# Reading a Protein Interface One Edit at a Time

How does a small helical protein hold a surface that is greasy and charged at once? Aromatic and aliphatic side chains there reward close, oily contact, while arginines and acids nearby want partners of opposite charge. A binder has to satisfy both, and a side chain that suits one patch may be wasted on the next.

The target is the ribosomal silencing factor RsfS from *Lawsonella*, a protein that helps keep ribosomal subunits apart. All structures and binding outcomes below are computed predictions, not laboratory measurements.

Target sequence: MTASANAIEIATWAAQAADSKKADNIRILDVSERLAITDCFVIASADNERQVNAIVDGVEEALLKHKVKPVRREGGKEGRWILIDFVDVVVHVQHADEREFYGLDSLWKDCPEISWGSAVDAVTAGDAVEAEATEG

The binder is a 66-residue miniprotein. Its first helix supplies most of the contacts, and its second helix adds a smaller set.

Starting binder sequence: NPRVKFIARLITFLGHRYIDKNGGKVSESEIRSFISEKLKEILKFFGLEDYFDEALEAVLEIILSQ

The two are predicted to dock like this:
């Protein structure tokens, strides 16, 4: 089982939005085989509460422009760890200290990572990744 | 224990995702099974197996109240 093309596209839009808000260590993980309840996690972090909240707002705004609405959001008041449920994609935005301390990345270490790039980087790097999409 | 709270929060979120994935048509025993399986796996990963009952009760209290 692999993440759907639609989920990968949504995850890419979320990662690009996080990047535009200067998020750190942005990763897209294919969790479809391990969890079966969603397709992708998008994980990002920032060094302060204000930036964590800005990243979350940017992700939601960008996805709304693509007609993708969250069904659930958890956290946000303290800017420490915010989870946004977009159905086929779950976005995690954490303060960098909490990301390292709780080891969320290592929990999913067996999940394949999906390559992505910013809108600028995607143009440059996208020439190399167009063969990624395979449907079974 | 803050790690247990972190894990319980994550599992609660995944539990809601599980219910939604099944169209809200999940029996209490099915959600208990899903939660127990994921909680056991993640607590074992962090070496926190002794907190299973406490964490399970906390997660199920939230999920089953909805």
């Amino acid at each position: 089982m692999t993440a759907s093309a639609n989920a990968i596209e949504i995850a890419t839009w979320a990662a690009q939005a996080a990047d535009s808000k200067k998020a750190d260590n942005i990763r897209i993980l294919d969790v479809s085989e391990r969890l079966a309840i969603t397709d992708c996690f998008v994980i990002a972090s920032a060094d302060n509460e204000r930036q964590v909240n800005a990243i979350v707002d940017g992700v939601e705004e960008a996805l709304l422009k693509h007609k993708v609405k969250p069904v659930r959001r958890e956290g946000g008041k303290e800017g420490r760890w915010i989870l946004i449920d977009f159905v086929d994609v779950v976005v995690h935005v954490q303060h960098a200290d909490e990301r390292e301390f709780y080891g969320l990345d290592s929990l999913w270490k067996d999940c394949p990572e999906i390559s992505w790039g910013s809108a600028v980087d995607a143009v440059t790097a996208g020439d190399a990744v167009e063969a990624e999409a395979t449907e079974g | 224990n803050p790690r247990v709270k972190f894990i319980a929060r994550l599992i609660t979120f995944l539990g809601h995702r599980y219910i939604d994935k099944n169209g809200g048509k999940v029996s209490e025993s099915e959600i208990r099974s899903f939660i127990s399986e994921k909680l056991k796996e993640i607590l074992k990963f962090f070496g926190l197996e002794d907190y299973f009952d406490e964490a399970l009760e906390a997660v199920l209290e939230i999920i089953l109240s909805q």

Each mutant is compared with the running best, which changes only when a mutant is predicted to beat it.

## 1. R3K, K21E and F45Q

On the binder's first helix, R3 lies against the target's Y102 and K21 against I37. On the second helix, F45 covers S106 and L107. The edits are R3->K, K21->E and F45->Q.

Together, these edits in the binder weaken predicted binding to the target, and the running best stays. The model gives no trustworthy placement for this mutant, so its new contacts cannot be read. F45->Q does swap an aromatic ring for a polar chain beside a leucine, which may contribute.

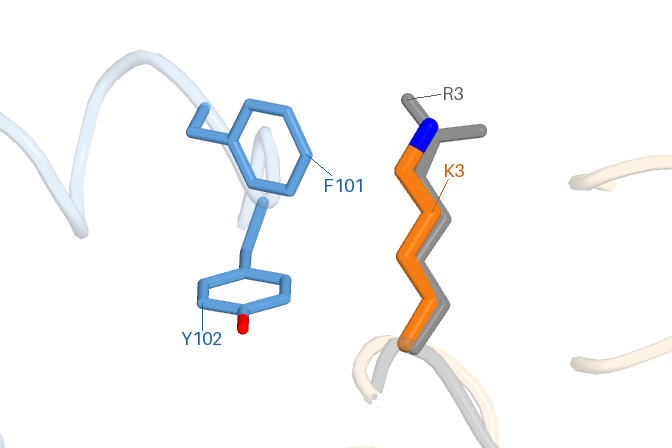
R3->K beside target residues F101 and Y102, with the variant laid onto the earlier design's pose; the old side chain is gray, the new one orange and the target blue. Each close-up shows one of several predicted models, with close polar atoms joined by dashes; a bond that most other predictions lack is treated as absent in the text.

## 2. P2R and F45H

P2, near the start of the first helix, only grazes the target's Y102. F45 again covers S106 and L107. The edits are P2->R and F45->H.

The predicted interaction between the target and this double variant is about unaffected, so neither edit is carried forward. Yet the contacts change: R2 forms a salt bridge with E98, lies on F101 and hydrogen-bonds to Y102, while H45 keeps L107 and hydrogen-bonds to S106. Better-looking contacts need not bring a better prediction.

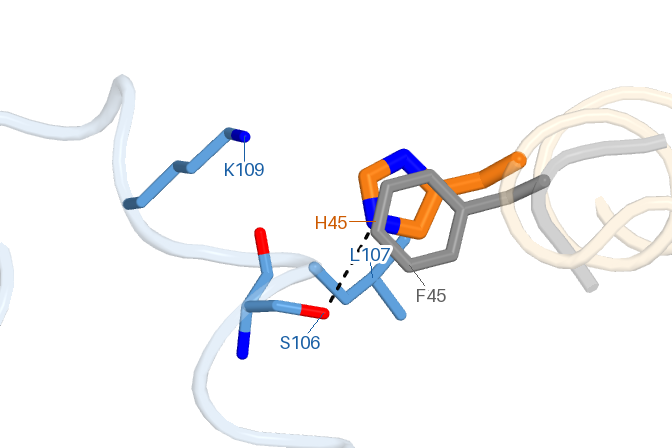
F45->H beside target residues S106, L107 and K109.

## 3. P2R and L10Y

P2->R returns, now with L10->Y. L10 sits mid-helix and touches only the target's W81.

Once this pair is introduced, the interaction between binder and target is predicted to strengthen, and both edits join the running best. R2 makes the same contacts as before. Y10 reaches W81, L83, H92, L104 and W108, with hydrogen bonds to H92 and W108. A likely reason is that tyrosine offers both a ring for the greasy residues and a hydroxyl for the polar ones, though the pair was not separated.

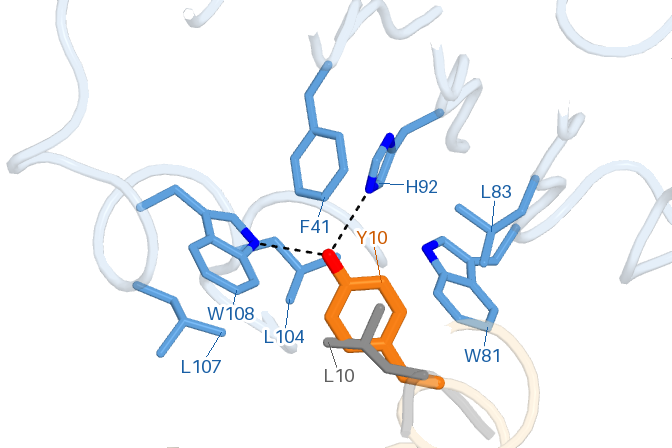
L10->Y beside target residues F41, W81, L83, H92, L104, L107 and W108.

## 4. R3M, H16L and F45H

In the running best, R3 lies on the target's F101 and its side chain hydrogen-bonds to that residue's backbone. H16 rests on R72, and F45 on S106 and L107. The edits are R3->M, H16->L and F45->H.

This trio in the binder is predicted to strengthen binding to the target, and all three edits are kept. M3 touches F101 and Y102, L16 still rests on R72, and H45 adds a hydrogen bond to S106 while keeping F45's contacts. Flexible, uncharged methionine plausibly suits the two aromatic rings, but no single edit can claim the gain.

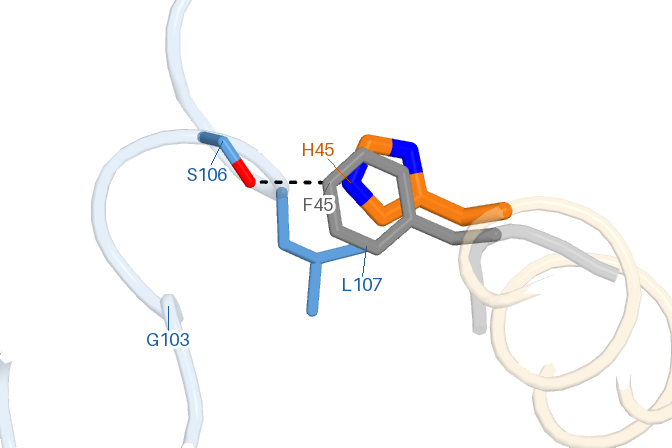
F45->H beside target residues G103, S106 and L107.

## 5. L16A and E41K

L16 rests on the target's R72. On the second helix, the binder's E41 forms a salt bridge with R34. The edits are L16->A and E41->K.

The predicted interaction between the target and this variant suffers, and the running best stands. A16 still touches R72, but K41 has no steady contact. Lysine carries the same charge as R34, so losing that salt bridge is a plausible cause, with the smaller residue 16 perhaps adding to it.

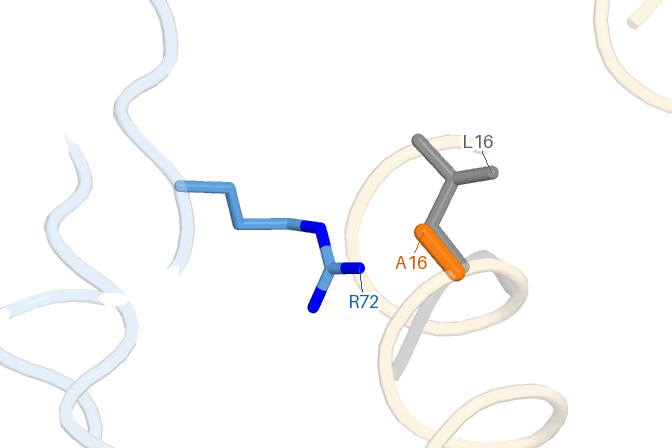
L16->A beside target residue R72.

## 6. F13Y and E41K

F13 is deeply engaged, touching the target's R72, E74, L83, I84, D85 and V90. The binder's E41 still pairs with R34. The edits are F13->Y and E41->K.

Once both are introduced, the interaction is predicted to weaken greatly, and neither is kept. No reliable pose emerges, so the contacts cannot explain the drop. One possibility is that F13's crowded site has little room for an added polar hydroxyl.

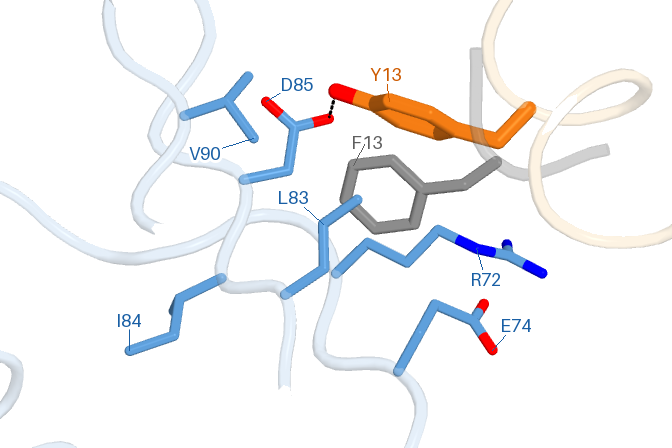
F13->Y beside target residues R72, E74, L83, I84, D85 and V90.

## 7. L16W and H45Q

L16 lies on the target's R72, while H45 hydrogen-bonds to S106 and covers S106 and L107. The edits are L16->W and H45->Q.

These edits in the binder weaken predicted binding to the target, and the running best is unchanged. W16 still reaches only R72, so its extra bulk gains no new partner. Q45 hydrogen-bonds to R34 and keeps L107 but loses S106. Trading an aromatic ring for a polar chain may cost something here.

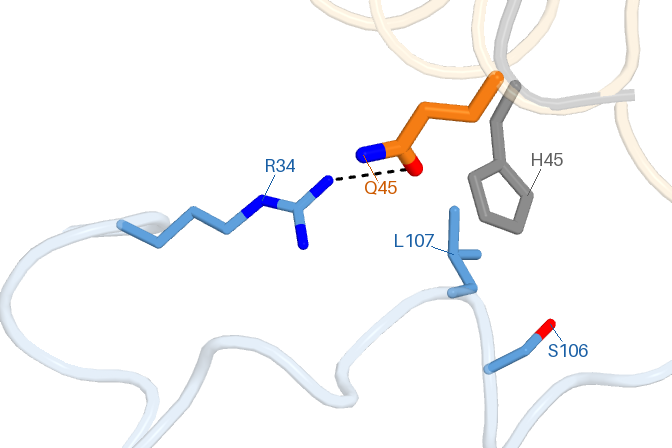
H45->Q beside target residues R34, S106 and L107.

## 8. R2F, F13Y and K38P

R2 holds the target's E98, F101 and Y102, and F13 keeps its wide set of contacts. K38, on the second helix, lies on L35 and hydrogen-bonds through its side chain to the backbone of R34. The edits are R2->F, F13->Y and K38->P.

The interaction between the target and this triple variant is predicted to suffer badly, so none of it is kept. Again there is no dependable pose. Proline tends to disrupt a helix from within, and F2 cannot replace the salt bridge to E98. Either could contribute.

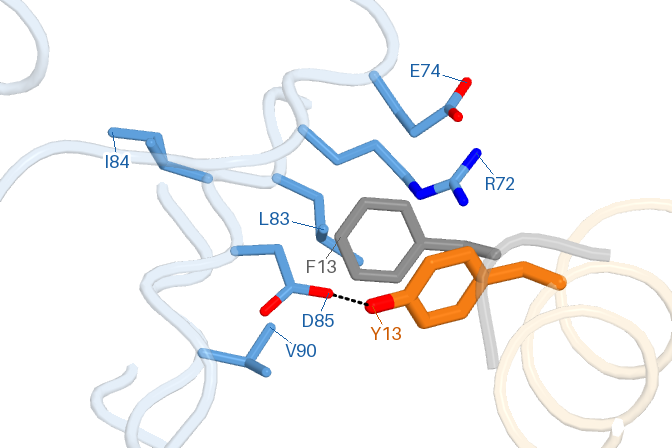
F13->Y beside target residues R72, E74, L83, I84, D85 and V90.

## 9. D20I and F46L

D20, late in the first helix, forms a salt bridge with the target's R72, although acidic D85 is also close. F46 grazes Y102 and G103. The edits are D20->I and F46->L.

Once these are introduced, the predicted interaction weakens greatly, and the running best remains. I20 finds no steady partner, and L46 touches Y102. R2 also loses its contacts with F101 and Y102. The missing charge pair with R72 is the simplest suspect.

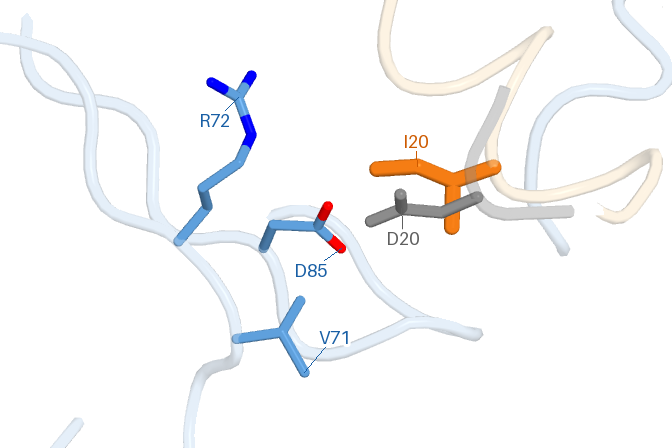
D20->I beside target residues V71, R72 and D85.

## 10. T12A and F46K

T12 has no steady contact with the target, and F46 only grazes Y102 and G103. The edits are T12->A and F46->K.

The pair in the binder is predicted to strengthen binding to the target, and both edits are carried forward. A12 still touches nothing. K46's side chain hydrogen-bonds to the backbone of Y102, and F13 now also reaches R73. That new hydrogen bond is a reasonable explanation, though T12->A was not tested apart.

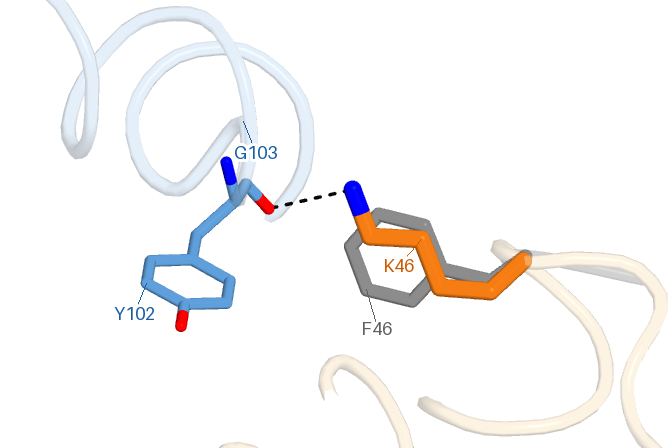
F46->K beside target residues Y102 and G103.

## 11. K38L and E41F

K38 lies on the target's L35 and hydrogen-bonds to the backbone of R34, while the binder's E41 pairs with R34. The edits, K38->L and E41->F, remove both polar links.

The predicted interaction between the target and this variant benefits, and both edits enter the running best. L38 makes only light contact with L35 and W108. The binder's F41 covers R34, L107 and W108. Broad aromatic contact may outweigh the lost salt bridge.

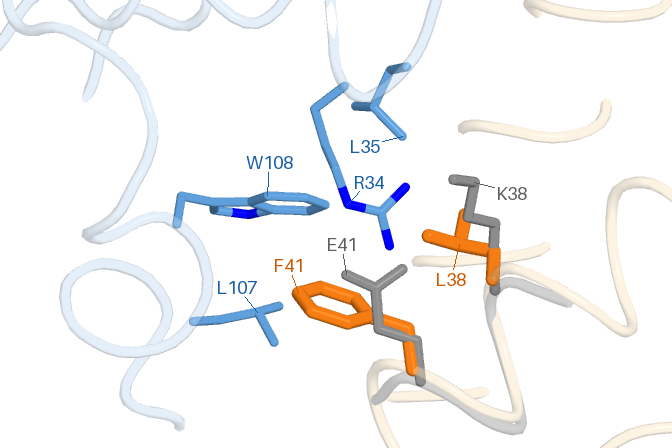
E41->F and K38->L beside target residues R34, L35, L107 and W108.

## 12. F6Y and L14Q

F6 touches the target's W81, Y102 and L104. L14 lies on I37 and the target's own F41. The edits are F6->Y and L14->Q.

Once they are introduced, the interaction is predicted to weaken greatly, and neither is kept. Y6 gains a hydrogen bond to E98 but loses L104, while Q14 makes only light contacts. Polar glutamine is a poor match for I37 and F41, which may matter more than the new hydrogen bond.

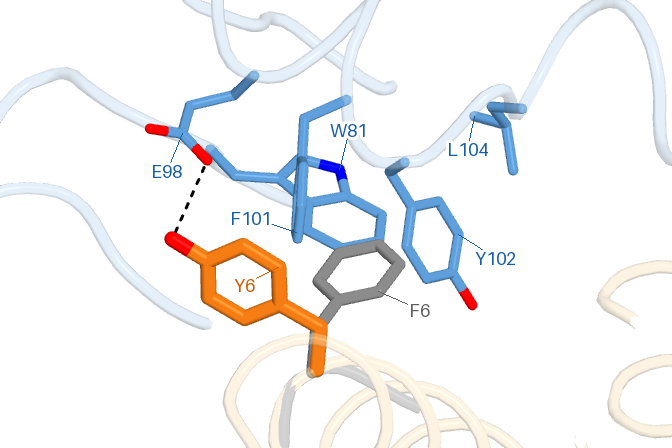
F6->Y beside target residues W81, E98, F101, Y102 and L104.

## 13. R2L, F6M and R9L

R2 pairs with the target's E98 and also engages F101 and Y102. F6 holds W81, Y102 and L104. R9 forms a salt bridge with E74 and lies on W81. The edits are R2->L, F6->M and R9->L.

This trio in the binder weakens predicted binding to the target, and the running best stands. L2 grazes Y102, M6 loses L104, and L9 has no steady contact. Leucine cannot replace either arginine's charge, so two salt bridges vanish together.

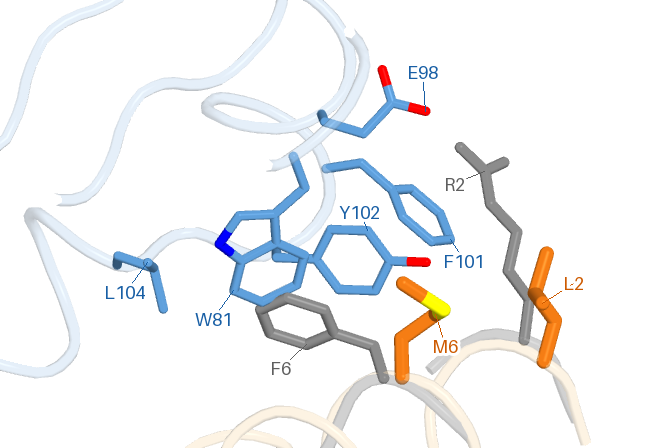
F6->M and R2->L beside target residues W81, E98, F101, Y102 and L104.

## 14. Y10E and L16T

Y10 touches the target's L83, H92, L104 and W108, with hydrogen bonds to H92 and W108. L16 rests on R72. The edits are Y10->E and L16->T.

The predicted interaction between the target and this variant suffers heavily, and neither edit is kept. E10 retains the H92 hydrogen bond but loses L83, L104 and W108, and T16 still touches R72. A charged side chain probably fits poorly among those greasy residues.

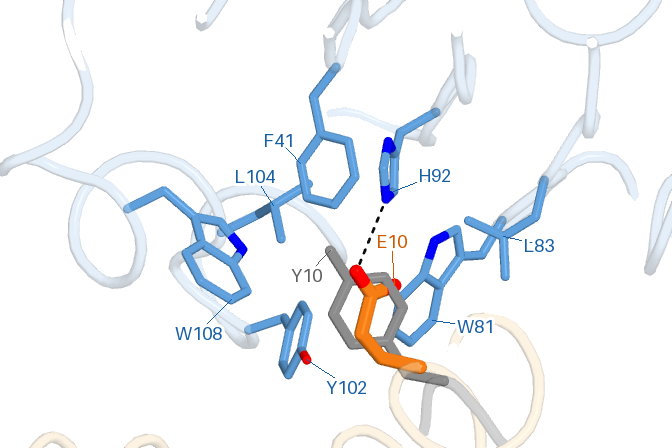
Y10->E beside target residues F41, W81, L83, H92, Y102, L104 and W108.

## 15. R2Y, Y10I and K21R

R2 and Y10 hold the contacts just described, and K21 grazes the target's A36 and I37. The edits are R2->Y, Y10->I and K21->R.

Once all three are introduced, the interaction is predicted to weaken greatly, and the running best is unchanged. Y2 only brushes Y102, I10 reaches W81 and L83, and R21 lies on I37. Isoleucine is greasy but has neither ring nor hydroxyl, so Y10's hydrogen bonds go, as does R2's salt bridge.

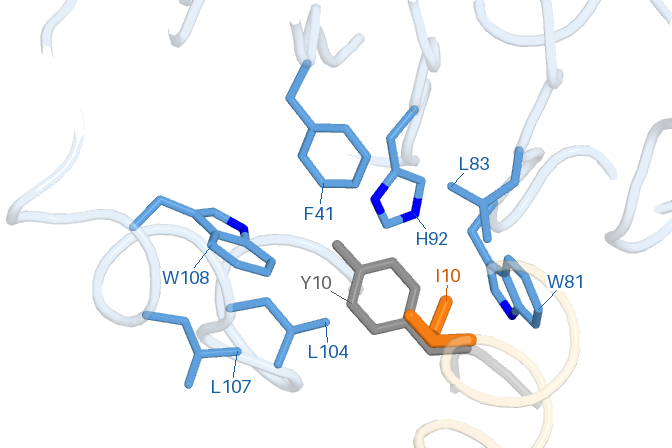
Y10->I beside target residues F41, W81, L83, H92, L104, L107 and W108.

## 16. F13Q and K46S

F13 touches the target's R72, R73, E74, L83, I84 and D85, and K46 hydrogen-bonds to the backbone of Y102. The edits are F13->Q and K46->S.

The pair in the binder greatly weakens predicted binding to the target, and neither is kept. Q13 hydrogen-bonds to E74 but otherwise keeps only E74 and L83. S46 is too short to do lysine's job and merely grazes F101 and Y102. Losing phenylalanine's broad contact is a likely contributor.

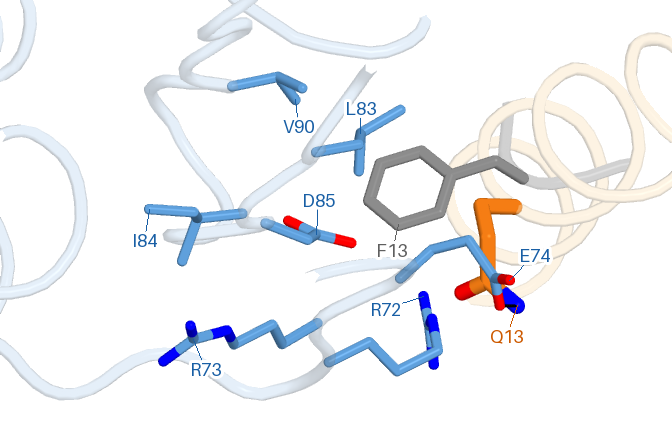
F13->Q beside target residues R72, R73, E74, L83, I84, D85 and V90.

## 17. F6V and H45T

F6 touches the target's W81, Y102 and L104, while H45 covers S106 and L107 and hydrogen-bonds to S106. The edits are F6->V and H45->T.

The predicted interaction between the target and this variant suffers, and the running best holds. V6 loses L104, and T45 keeps only L107. Both replacements are smaller and lack a ring, which may leave the surface less well covered.

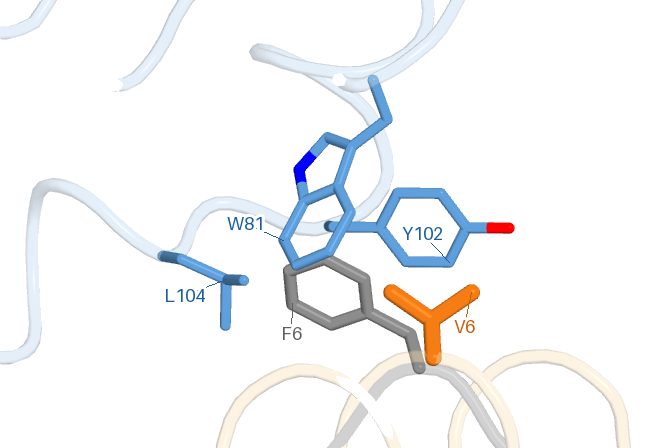
F6->V beside target residues W81, Y102 and L104.

## 18. Y10L and L14F

Y10 holds L83, H92, L104 and W108 on the target, and L14 lies on I37 and the target's F41. The edits are Y10->L and L14->F.

Once both are introduced, the interaction is predicted to weaken, and neither is kept. L10 keeps L83 and L104 but loses H92, W108 and both hydrogen bonds. F14 gains L35 and W108, apparently not enough to compensate.

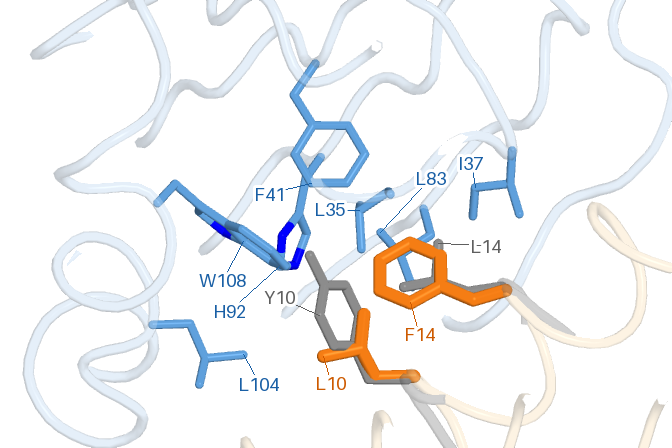
Y10->L and L14->F beside target residues L35, I37, F41, L83, H92, L104 and W108.

## The overall best

The best design is the running best set by K38->L and E41->F, which also carries P2->R, R3->M, L10->Y, T12->A, H16->L, F45->H and F46->K. It is predicted to bind far better than the start.

Final binder sequence: NRMVKFIARYIAFLGLRYIDKNGGKVSESEIRSFISELLKFILKHKGLEDYFDEALEAVLEIILSQ

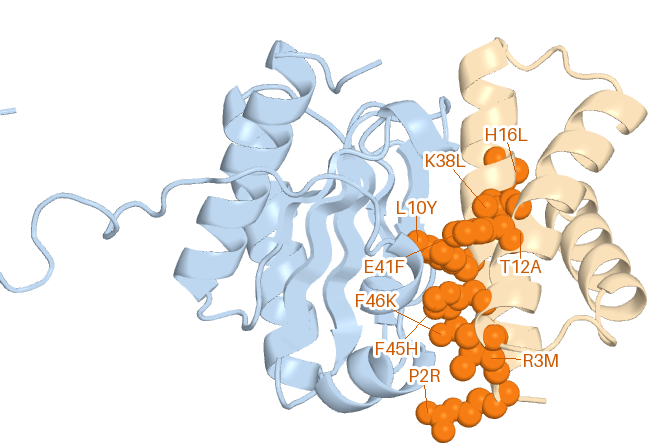
The whole final complex, with the target in pale blue, the binder in pale orange and the side chains that differ from the start as orange spheres.

## What this target wants from a binder

The predictions favor a first helix that mixes rings with well-placed charge. Position 10 wants tyrosine: leucine, isoleucine and glutamate all appear in losing mutants. Positions 6 and 13 favor phenylalanine, and even tyrosine loses at both, though always alongside other edits. Leucine is the safer choice at 14 and 16, with the same caution.

Charge matters where the target offers a partner. Arginine at 2 can meet E98, arginine at 9 can meet E74, and aspartate at 20 can meet R72. Mutants that lose these pairs fare worse, though never in isolation. R17, paired with D85, was never varied.

On the second helix, the predictions favor phenylalanine at 41 beside R34, L107 and W108, histidine at 45 near S106 and L107, and lysine at 46 reaching the backbone of Y102. Avoid lysine at 41, facing R34, and be wary of proline at 38.

The broader lesson is to avoid trading wide aromatic contact for a lone hydrogen bond, or a matched charge for plain grease.